A minibinder for a DUF1353 domain-containing protein

A tryptophan, the first of an adjacent pair, stands out on a largely helical patch of the target, a bacterial DUF1353 domain-containing protein. Nonpolar side chains and several basic residues lie around it, and a 67-residue minibinder is modelled against this surface. All structures and outcomes here are computed, reflecting predicted interface quality without experimental support.

Target sequence: MKCIEYKGGFKYQLQKQYLTETEILPDQPVVKHKSFISLDVNGMMVIEIGYAWDGPSGPTFDTLNFMRGSLVHDALYQLMREGVLDPIKFRKPADKLIRKMCIDDGMNPIRAWWVYSALRLMGKKAATPKDDPGVLHAPEGCPLSV

Starting binder sequence: QTTFRFRLSENFDPEITLSDDGQTVTMTGTLNGGEPQEKVYYLPEEDALTVEEVQEVVEELEEDARQ

The predicted pose of the binder on its target:
Amino acid sequence: MKCIEYKGGFKYQLQKQYLTETEILPDQPVVKHKSFISLDVNGMMVIEIGYAWDGPSGPTFDTLNFMRGSLVHDALYQLMREGVLDPIKFRKPADKLIRKMCIDDGMNPIRAWWVYSALRLMGKKAATPKDDPGVLHAPEGCPLSV
Amino acid sequence: QTTFRFRLSENFDPEITLSDDGQTVTMTGTLNGGEPQEKVYYLPEEDALTVEEVQEVVEELEEDARQ
């Protein structure tokens, strides 16, 4: 399937389950990681309805030919940040995949090369585990101590 | 600044330019001698790149292009 369905806003959010082959073969199957992302040992990725991502960076990069690749790439990088995929082994294949998916969706090959090259030069930090941003509380008025 | 020129295909000769402090990366490319396209990236000091790091990535990108 080469099409996704999503909503725009301050973040994009997947409105229908998406399945794609990735050729990224984990040592162990990933089953609904944090309820959204599965990746089997044959490289089939499933992303569940409700998965949210920021899309490509900047408004000039939020073109339709970039959205599908950015969804899958964000999901793979999230697995790397959460320690589920080893970024030493899988970051480069993930970066190659977004380049291929963007080109398949009609992106200018020069722009796709820039995306790929930028990720190779500067993407390591985005795939590195980070501190949890914390739990947000609702309804209104739930204070933070200290 | 240091400029890295490399060939990805017969009709695409991109450049990467790294500032002396390693915090500004400029990526420029043309297709078939057309109008150059340019993207500039700004990095915080802790993420600054060295000439050696960029050279390694340039070699990687050239190897990838041969496939």
């Amino acid at each position: 399937m080469k099409c996704i369905e999503y909503k725009g806003g301050f973040k994009y959010q997947l409105q229908k389950q998406y399945l794609t082959e990735t050729e990224i073969l984990p040592d162990q199957p990933v089953v609904k990681h944090k309820s959204f992302i599965s990746l089997d040992v044959n490289g089939m990725m499933v992303i569940e309805i409700g998965y949210a991502w920021d899309g490509p960076s900047g408004p000039t990069f939020d073109t339709l030919n970039f959205m599908r690749g950015s969804l899958v790439h964000d999901a793979l990088y999230q697995l790397m940040r959460e320690g589920v995929l080893d970024p030493i082994k899988f970051r480069k294949p993930a970066d190659k995949l977004i380049r291929k998916m963007c080109i398949d969706d009609g992106m200018n090959p020069i722009r796709a090369w820039w995306v790929y090259s930028a990720l190779r030069l500067m993407g390591k930090k985005a795939a590195t585990p980070k501190d949890d941003p914390g739990v947000l509380h609702a309804p209104e008025g739930c204070p933070l101590s200290v | 600044q240091t400029t890295f020129r490399f060939r990805l295909s017969e009709n695409f000769d991109p450049e990467i330019t790294l500032s002396d402090d390693g915090q500004t990366v400029t990526m420029t490319g043309t297709l078939n001698g057309g109008e150059p396209q340019e993207k500039v990236y700004y990095l915080p000091e802790e993420d600054a790149l060295t000439v050696e790091e960029v050279q390694e990535v340039v070699e990687e990108l050239e190897e990838d292009a041969r496939q």

At the start, the binder's four strands cover target I110, W113, W114, A118, L121 and M122, while its helix forms salt bridges with target K92 and R120. Each step mutates the best design so far and is compared with it. Only steps that improve on it are carried forward.

Step 1 introduces F to V at position 12, and the predicted effect is about neutral for binding. On the second strand, phenylalanine contacts target I110 and W113, whereas the smaller valine reaches only I110. The ring's contact with W113 appears dispensable, and the starting design stays.

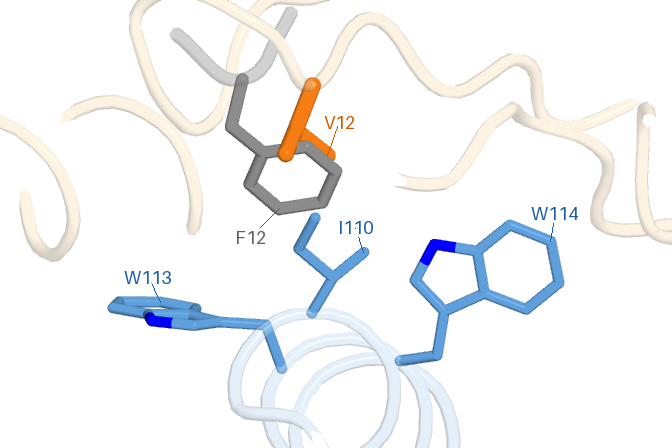
F to V at position 12 is shown with target I110, W113 and W114, with the old side chain gray, the new one orange and target residues blue. Each close-up shows one of several predicted models, with close polar atoms joined by dashes; a bond that most other predictions lack is treated as absent in the text.

Should P to V at position 14 be adopted in step 2, the target is predicted to be held more tightly. Proline rests against target W113, but valine makes no lasting contact. Binder D64 gains W113 as F6 and F12 lose it, and binder Q37 loses target W114. The benefit may be structural, since valine suits a strand better than proline does. The mutation is kept.

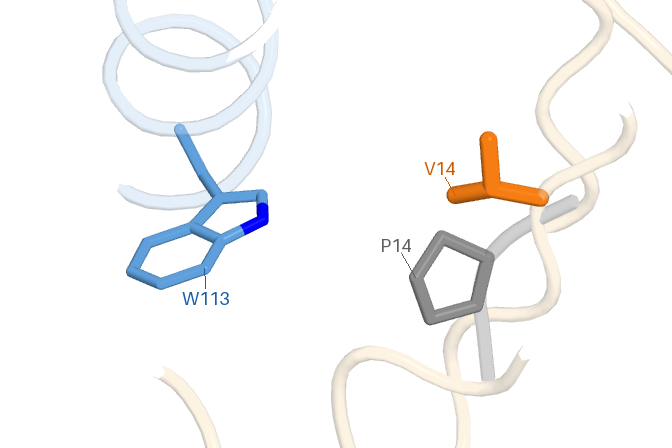
P to V at position 14 is shown with target W113.

In step 3, the computed consequence of L to I at position 49 is weakened binding. Either loop residue contacts target L121, but binder K39 loses target W114. Branching closer to the backbone may subtly alter the fit. L49 stays.

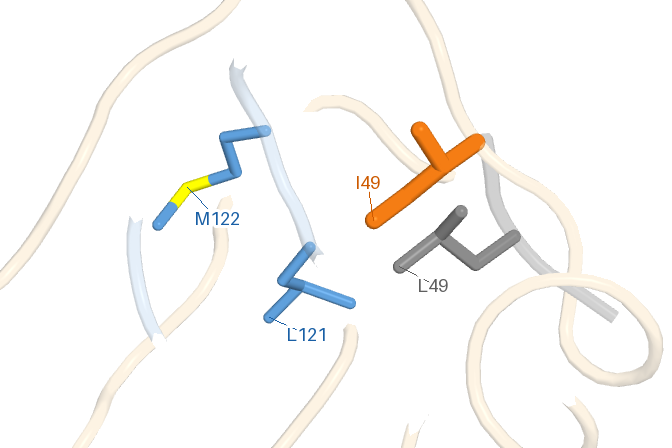
L to I at position 49 is shown with target L121 and M122.

Step 4 combines L to F at position 31, K to F at position 39, Y to V at position 41 and D to E at position 47, which seems to hurt greatly in the model. Position 39 trades target F61 and W114 for P59, position 41 loses its hydrogen bond to target W114, and position 47 loses its salt bridge to target K125. Position 31 keeps target I110. The lost polar interactions may matter, but no single mutation can be blamed.

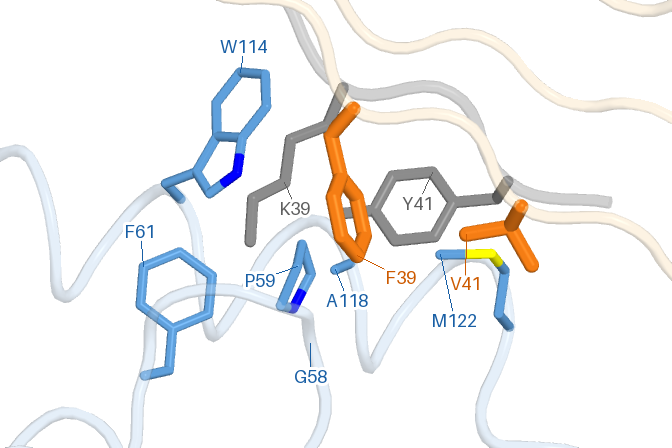
K to F at position 39 and Y to V at position 41 are shown with target P59, F61, W114 and M122.

In step 5, E to P at position 38 with K to E at position 39 helps predicted binding. On the fourth strand, position 38 has no persistent target contact in either form, while E39 keeps target W114 and exchanges F61 for P59. Binder M27 gains target S117 and L121, suggesting that the sheet seats more closely. Both mutations are kept, with their shares of the gain unresolved.

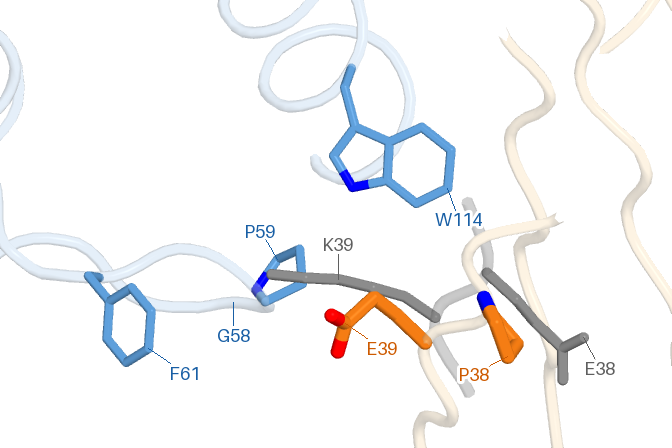
E to P at position 38 and K to E at position 39 are shown with target P59, F61 and W114.

Once step 6 introduces M to F at position 27, L to F at position 31, Y to L at position 41 and L to Q at position 61, the binder is predicted to be neither much tighter nor much weaker. It settles into a different position. F27 gains target W113 but loses A118, which L41 now contacts, F31 meets target I110, and Q61 hydrogen bonds to target W113 and S117. Gains around W113 may offset losses at target L121 and M122. The step 5 design stays.

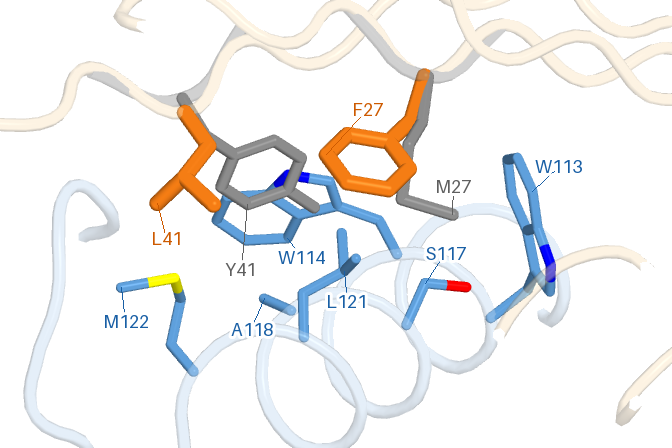
M to F at position 27 and Y to L at position 41 are shown with target W113, W114, A118 and M122, with the old binder overlaid on the new pose.

Step 7 introduces T to F at position 28 and L to Y at position 31, and the predicted effect is strongly unfavorable for binding. On the third strand, position 28 still only grazes target W114, while Y31 contacts target I110 more fully than leucine does. These contacts do not explain the loss.

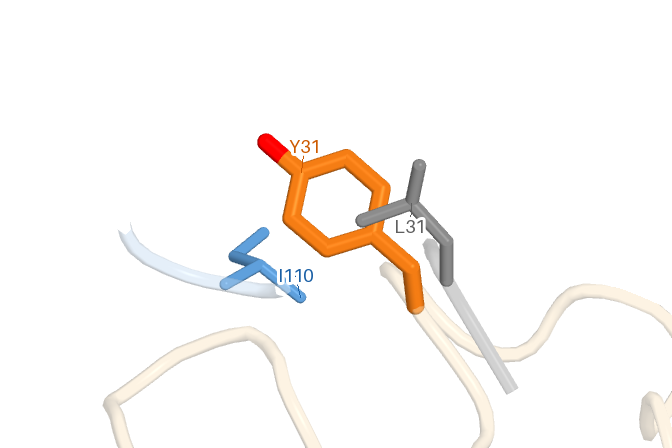
L to Y at position 31 is shown with target I110.

Should M to L at position 27 be adopted in step 8, the target is expected to be held far more weakly. Methionine spans target W114, S117, A118 and L121, but leucine retains only W114 and A118. Binder E39 also loses target P59, and binder D64 its packing against target Y116. The shorter, branched side chain probably cannot reach as far along the target helix.

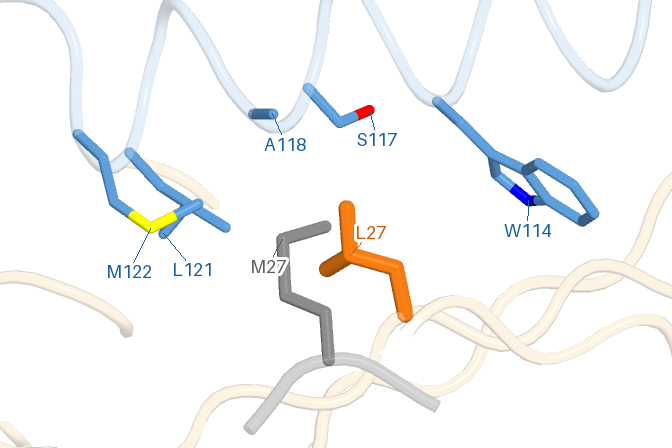
M to L at position 27 is shown with target W114, S117, A118 and L121.

Step 9 combines M to F at position 27, P to S at position 44, L to E at position 49 and A to V at position 65, and the predicted consequence is greatly weakened binding. The binder cannot be placed reliably, so its new contacts are unknown. Putting a charge where L49 meets target L121 is one possible cause among several.

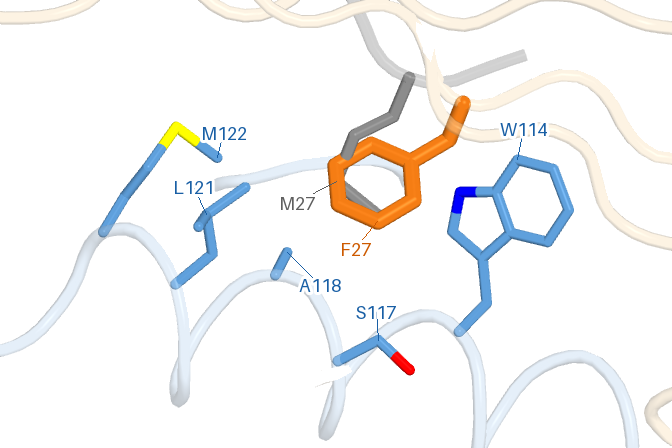
M to F at position 27 is shown with target W114, S117, A118, L121 and M122.

In step 10, G to T at position 29 seems to hurt predicted binding badly. Glycine on the third strand only skims target W114, whereas threonine contacts W113 and W114 and hydrogen bonds to the latter. Other residues also gain W113, but binder F12, M27 and D64 lose target W114, A118 and W113, respectively. A side chain here may disturb the sheet's close approach.

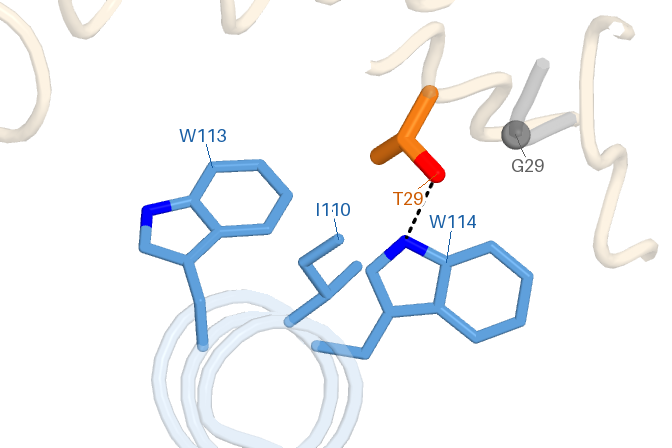
G to T at position 29 is shown with target I110, W113 and W114.

In step 11, the combination of F to G at position 12, L to I at position 31, E to R at position 39 and D to E at position 47 sharply hurts modelled binding. G12 gives up target I110 and W114, although I31 contacts both. R39 loses target P59 and most of its contact with W114, and E47 remains against target K125. Lost packing and a more flexible strand may both contribute.

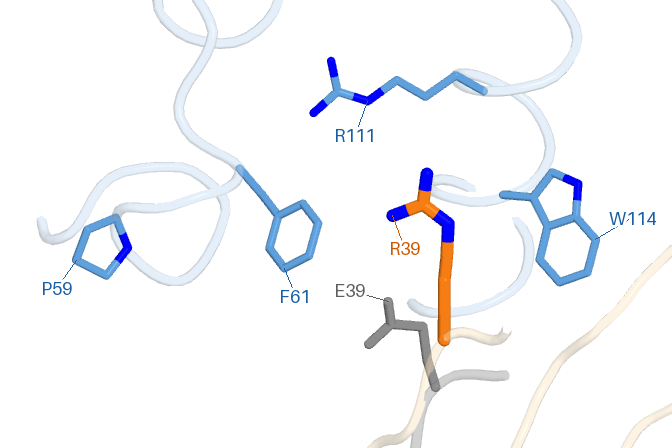
E to R at position 39 is shown with target P59, F61, R111 and W114.

Once step 12 introduces F to L at position 12, T to I at position 28, L to K at position 31 and A to K at position 65, the binder is predicted to become far weaker. L12 keeps target I110 but loses W114, which position 28 still only brushes. K31 lies against target I110, and K65 has less contact with target W113 than alanine does. Charges beside these nonpolar residues may be costly, though their effect is not isolated.

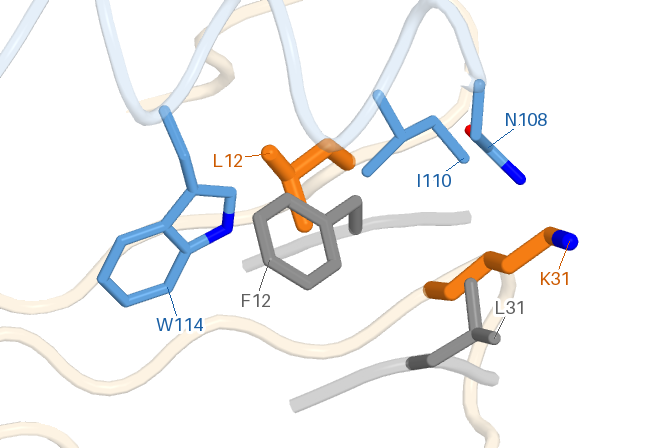
F to L at position 12 and L to K at position 31 are shown with target N108, I110 and W114.

Step 13 introduces F to A at position 12, V to L at position 54, V to W at position 57 and A to K at position 65, and the predicted effect is strongly unfavorable. The original residues together contact target I110, W113, W114, R120 and L121. The mutant has no dependable bound arrangement, so contacts cannot identify the cause.

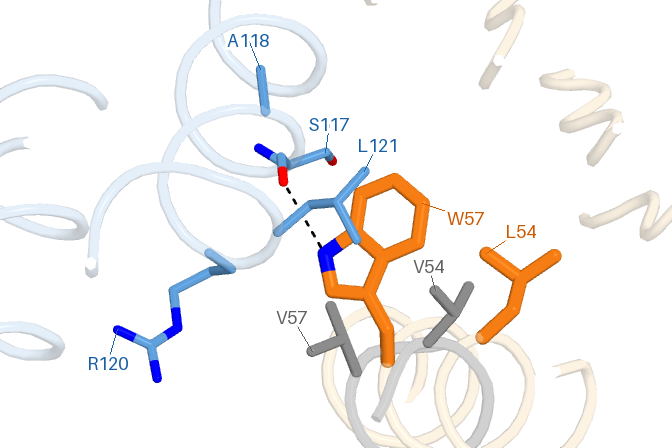
V to W at position 57 and V to L at position 54 are shown with target S117, A118, R120 and L121.

Should T to I at position 28 be adopted alone in step 14, the target is predicted to be held more weakly. Both residues scarcely reach target W114, but binder M27 loses target S117 and L121, and binder E39 loses target P59. The effect is probably indirect, passing through neighboring residues in the sheet.

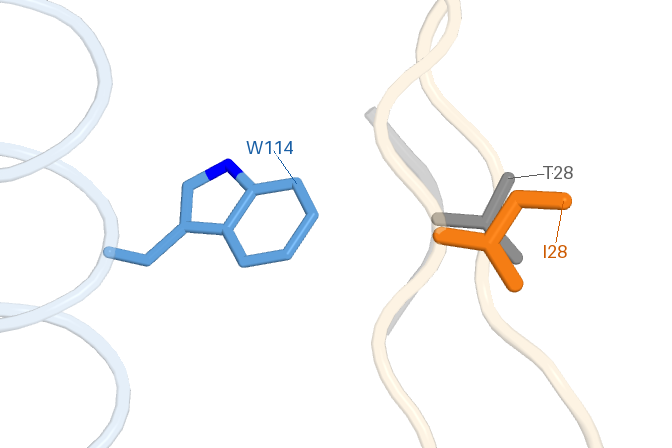
T to I at position 28 is shown with target W114.

In step 15, the computed consequence of E to K at position 53 is weakened binding. Neither helix residue contacts the target consistently, but binder M27 loses target L121 and binder E39 loses target P59. Added positive charge may be a poor match for the site's basic residues.

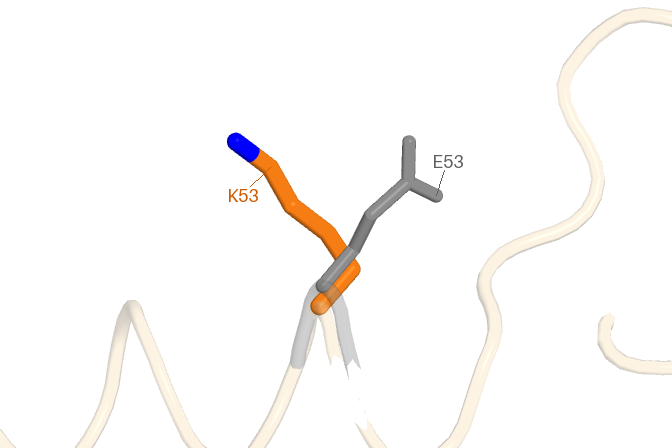
E to K at position 53 is shown, with no target residue near enough to draw.

In step 16, V to L at position 54 seems to hurt greatly in the model. Both helix residues contact target L121, so the contacts offer no explanation, though leucine may crowd its surroundings. This mutation may also have contributed to the result of step 13.

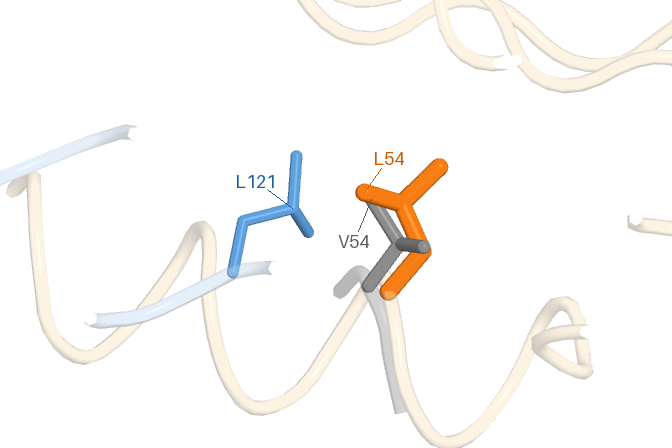
V to L at position 54 is shown with target L121.

In step 17, the combination of L to W at position 8, F to V at position 12, E to K at position 53 and V to W at position 57 helps predicted binding. Where L8 on the first strand meets only target W113, W8 also reaches R99 and Y116. On the helix, W57 keeps target R120 and L121, adds S117 and hydrogen bonds to its backbone. V12 and K53 make only glancing contacts. The binder shifts, bringing its V14, I16 and M27 onto target W113 at the expense of contacts with A118, L121 and M122. The broad tryptophan rings are plausible contributors, since the other two mutations did not help singly, but neither is tested alone. All four are kept.

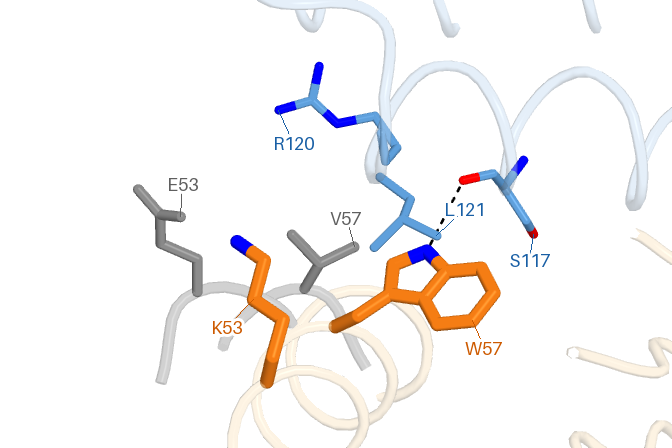
V to W at position 57 and E to K at position 53 are shown with target S117, R120 and L121.

Once step 18 introduces M to W at position 27, the binder is predicted to become far weaker. Tryptophan retains target W113, W114 and S117 and adds I110, but the backbone hydrogen bond to W114 disappears, and binder I16 loses target W113. The double ring is probably too bulky here.

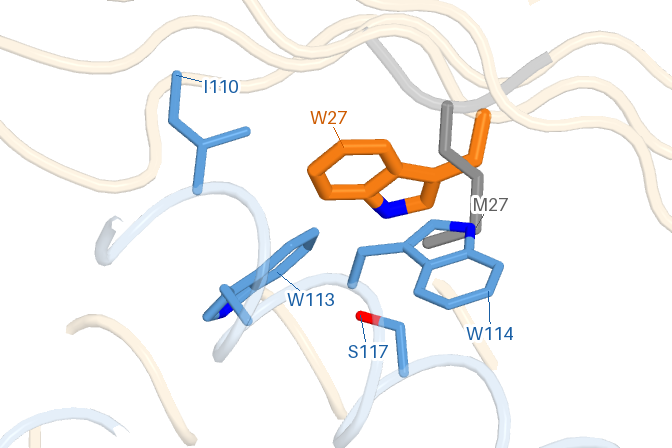
M to W at position 27 is shown with target I110, W113, W114 and S117.

The step 17 design is the best overall, with a confidently modelled interface and far better predicted binding than the start. Its new residues are W8, V12, V14, P38, E39, K53 and W57.

Final binder sequence: QTTFRFRWSENVDVEITLSDDGQTVTMTGTLNGGEPQPEVYYLPEEDALTVEKVQEWVEELEEDARQ

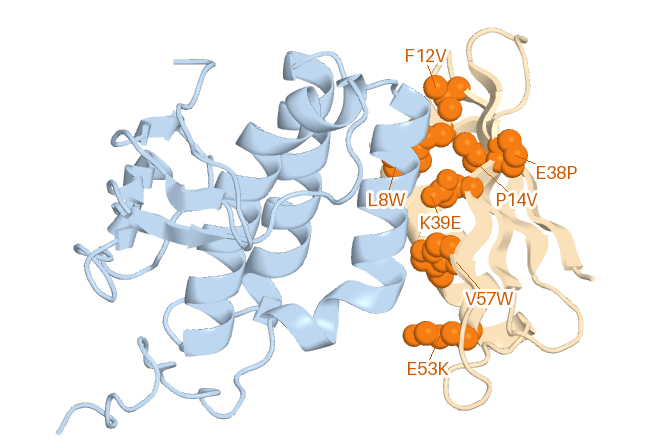
The final complex is shown with the target pale blue, the binder pale orange and the side chains that differ from the start as orange spheres.

The predictions favor a binder that surrounds target W113 with nonpolar side chains, here W8, V14, I16 and M27. Large aromatics at positions 8 and 57 are favored within the combination tested, reaching target R99, Y116, S117, R120 and L121. Binder leucines 31, 49 and 61 cover target I110, L121 and Y116, respectively, and binder Q37 and E39 lie against target W114. Acidic E60 and D64 on the binder, neither of them varied, pair with target K92, and E60 also pairs with R120.

At binder position 27 the predictions favor flexible methionine: leucine and tryptophan are each much worse, and phenylalanine is tolerated in only one of two combinations. They also favor keeping T28, G29, L49 and V54, where even modest changes in size or shape weaken modelled binding. Extra bulk at positions 29 and 54 is best avoided, even where it adds contacts.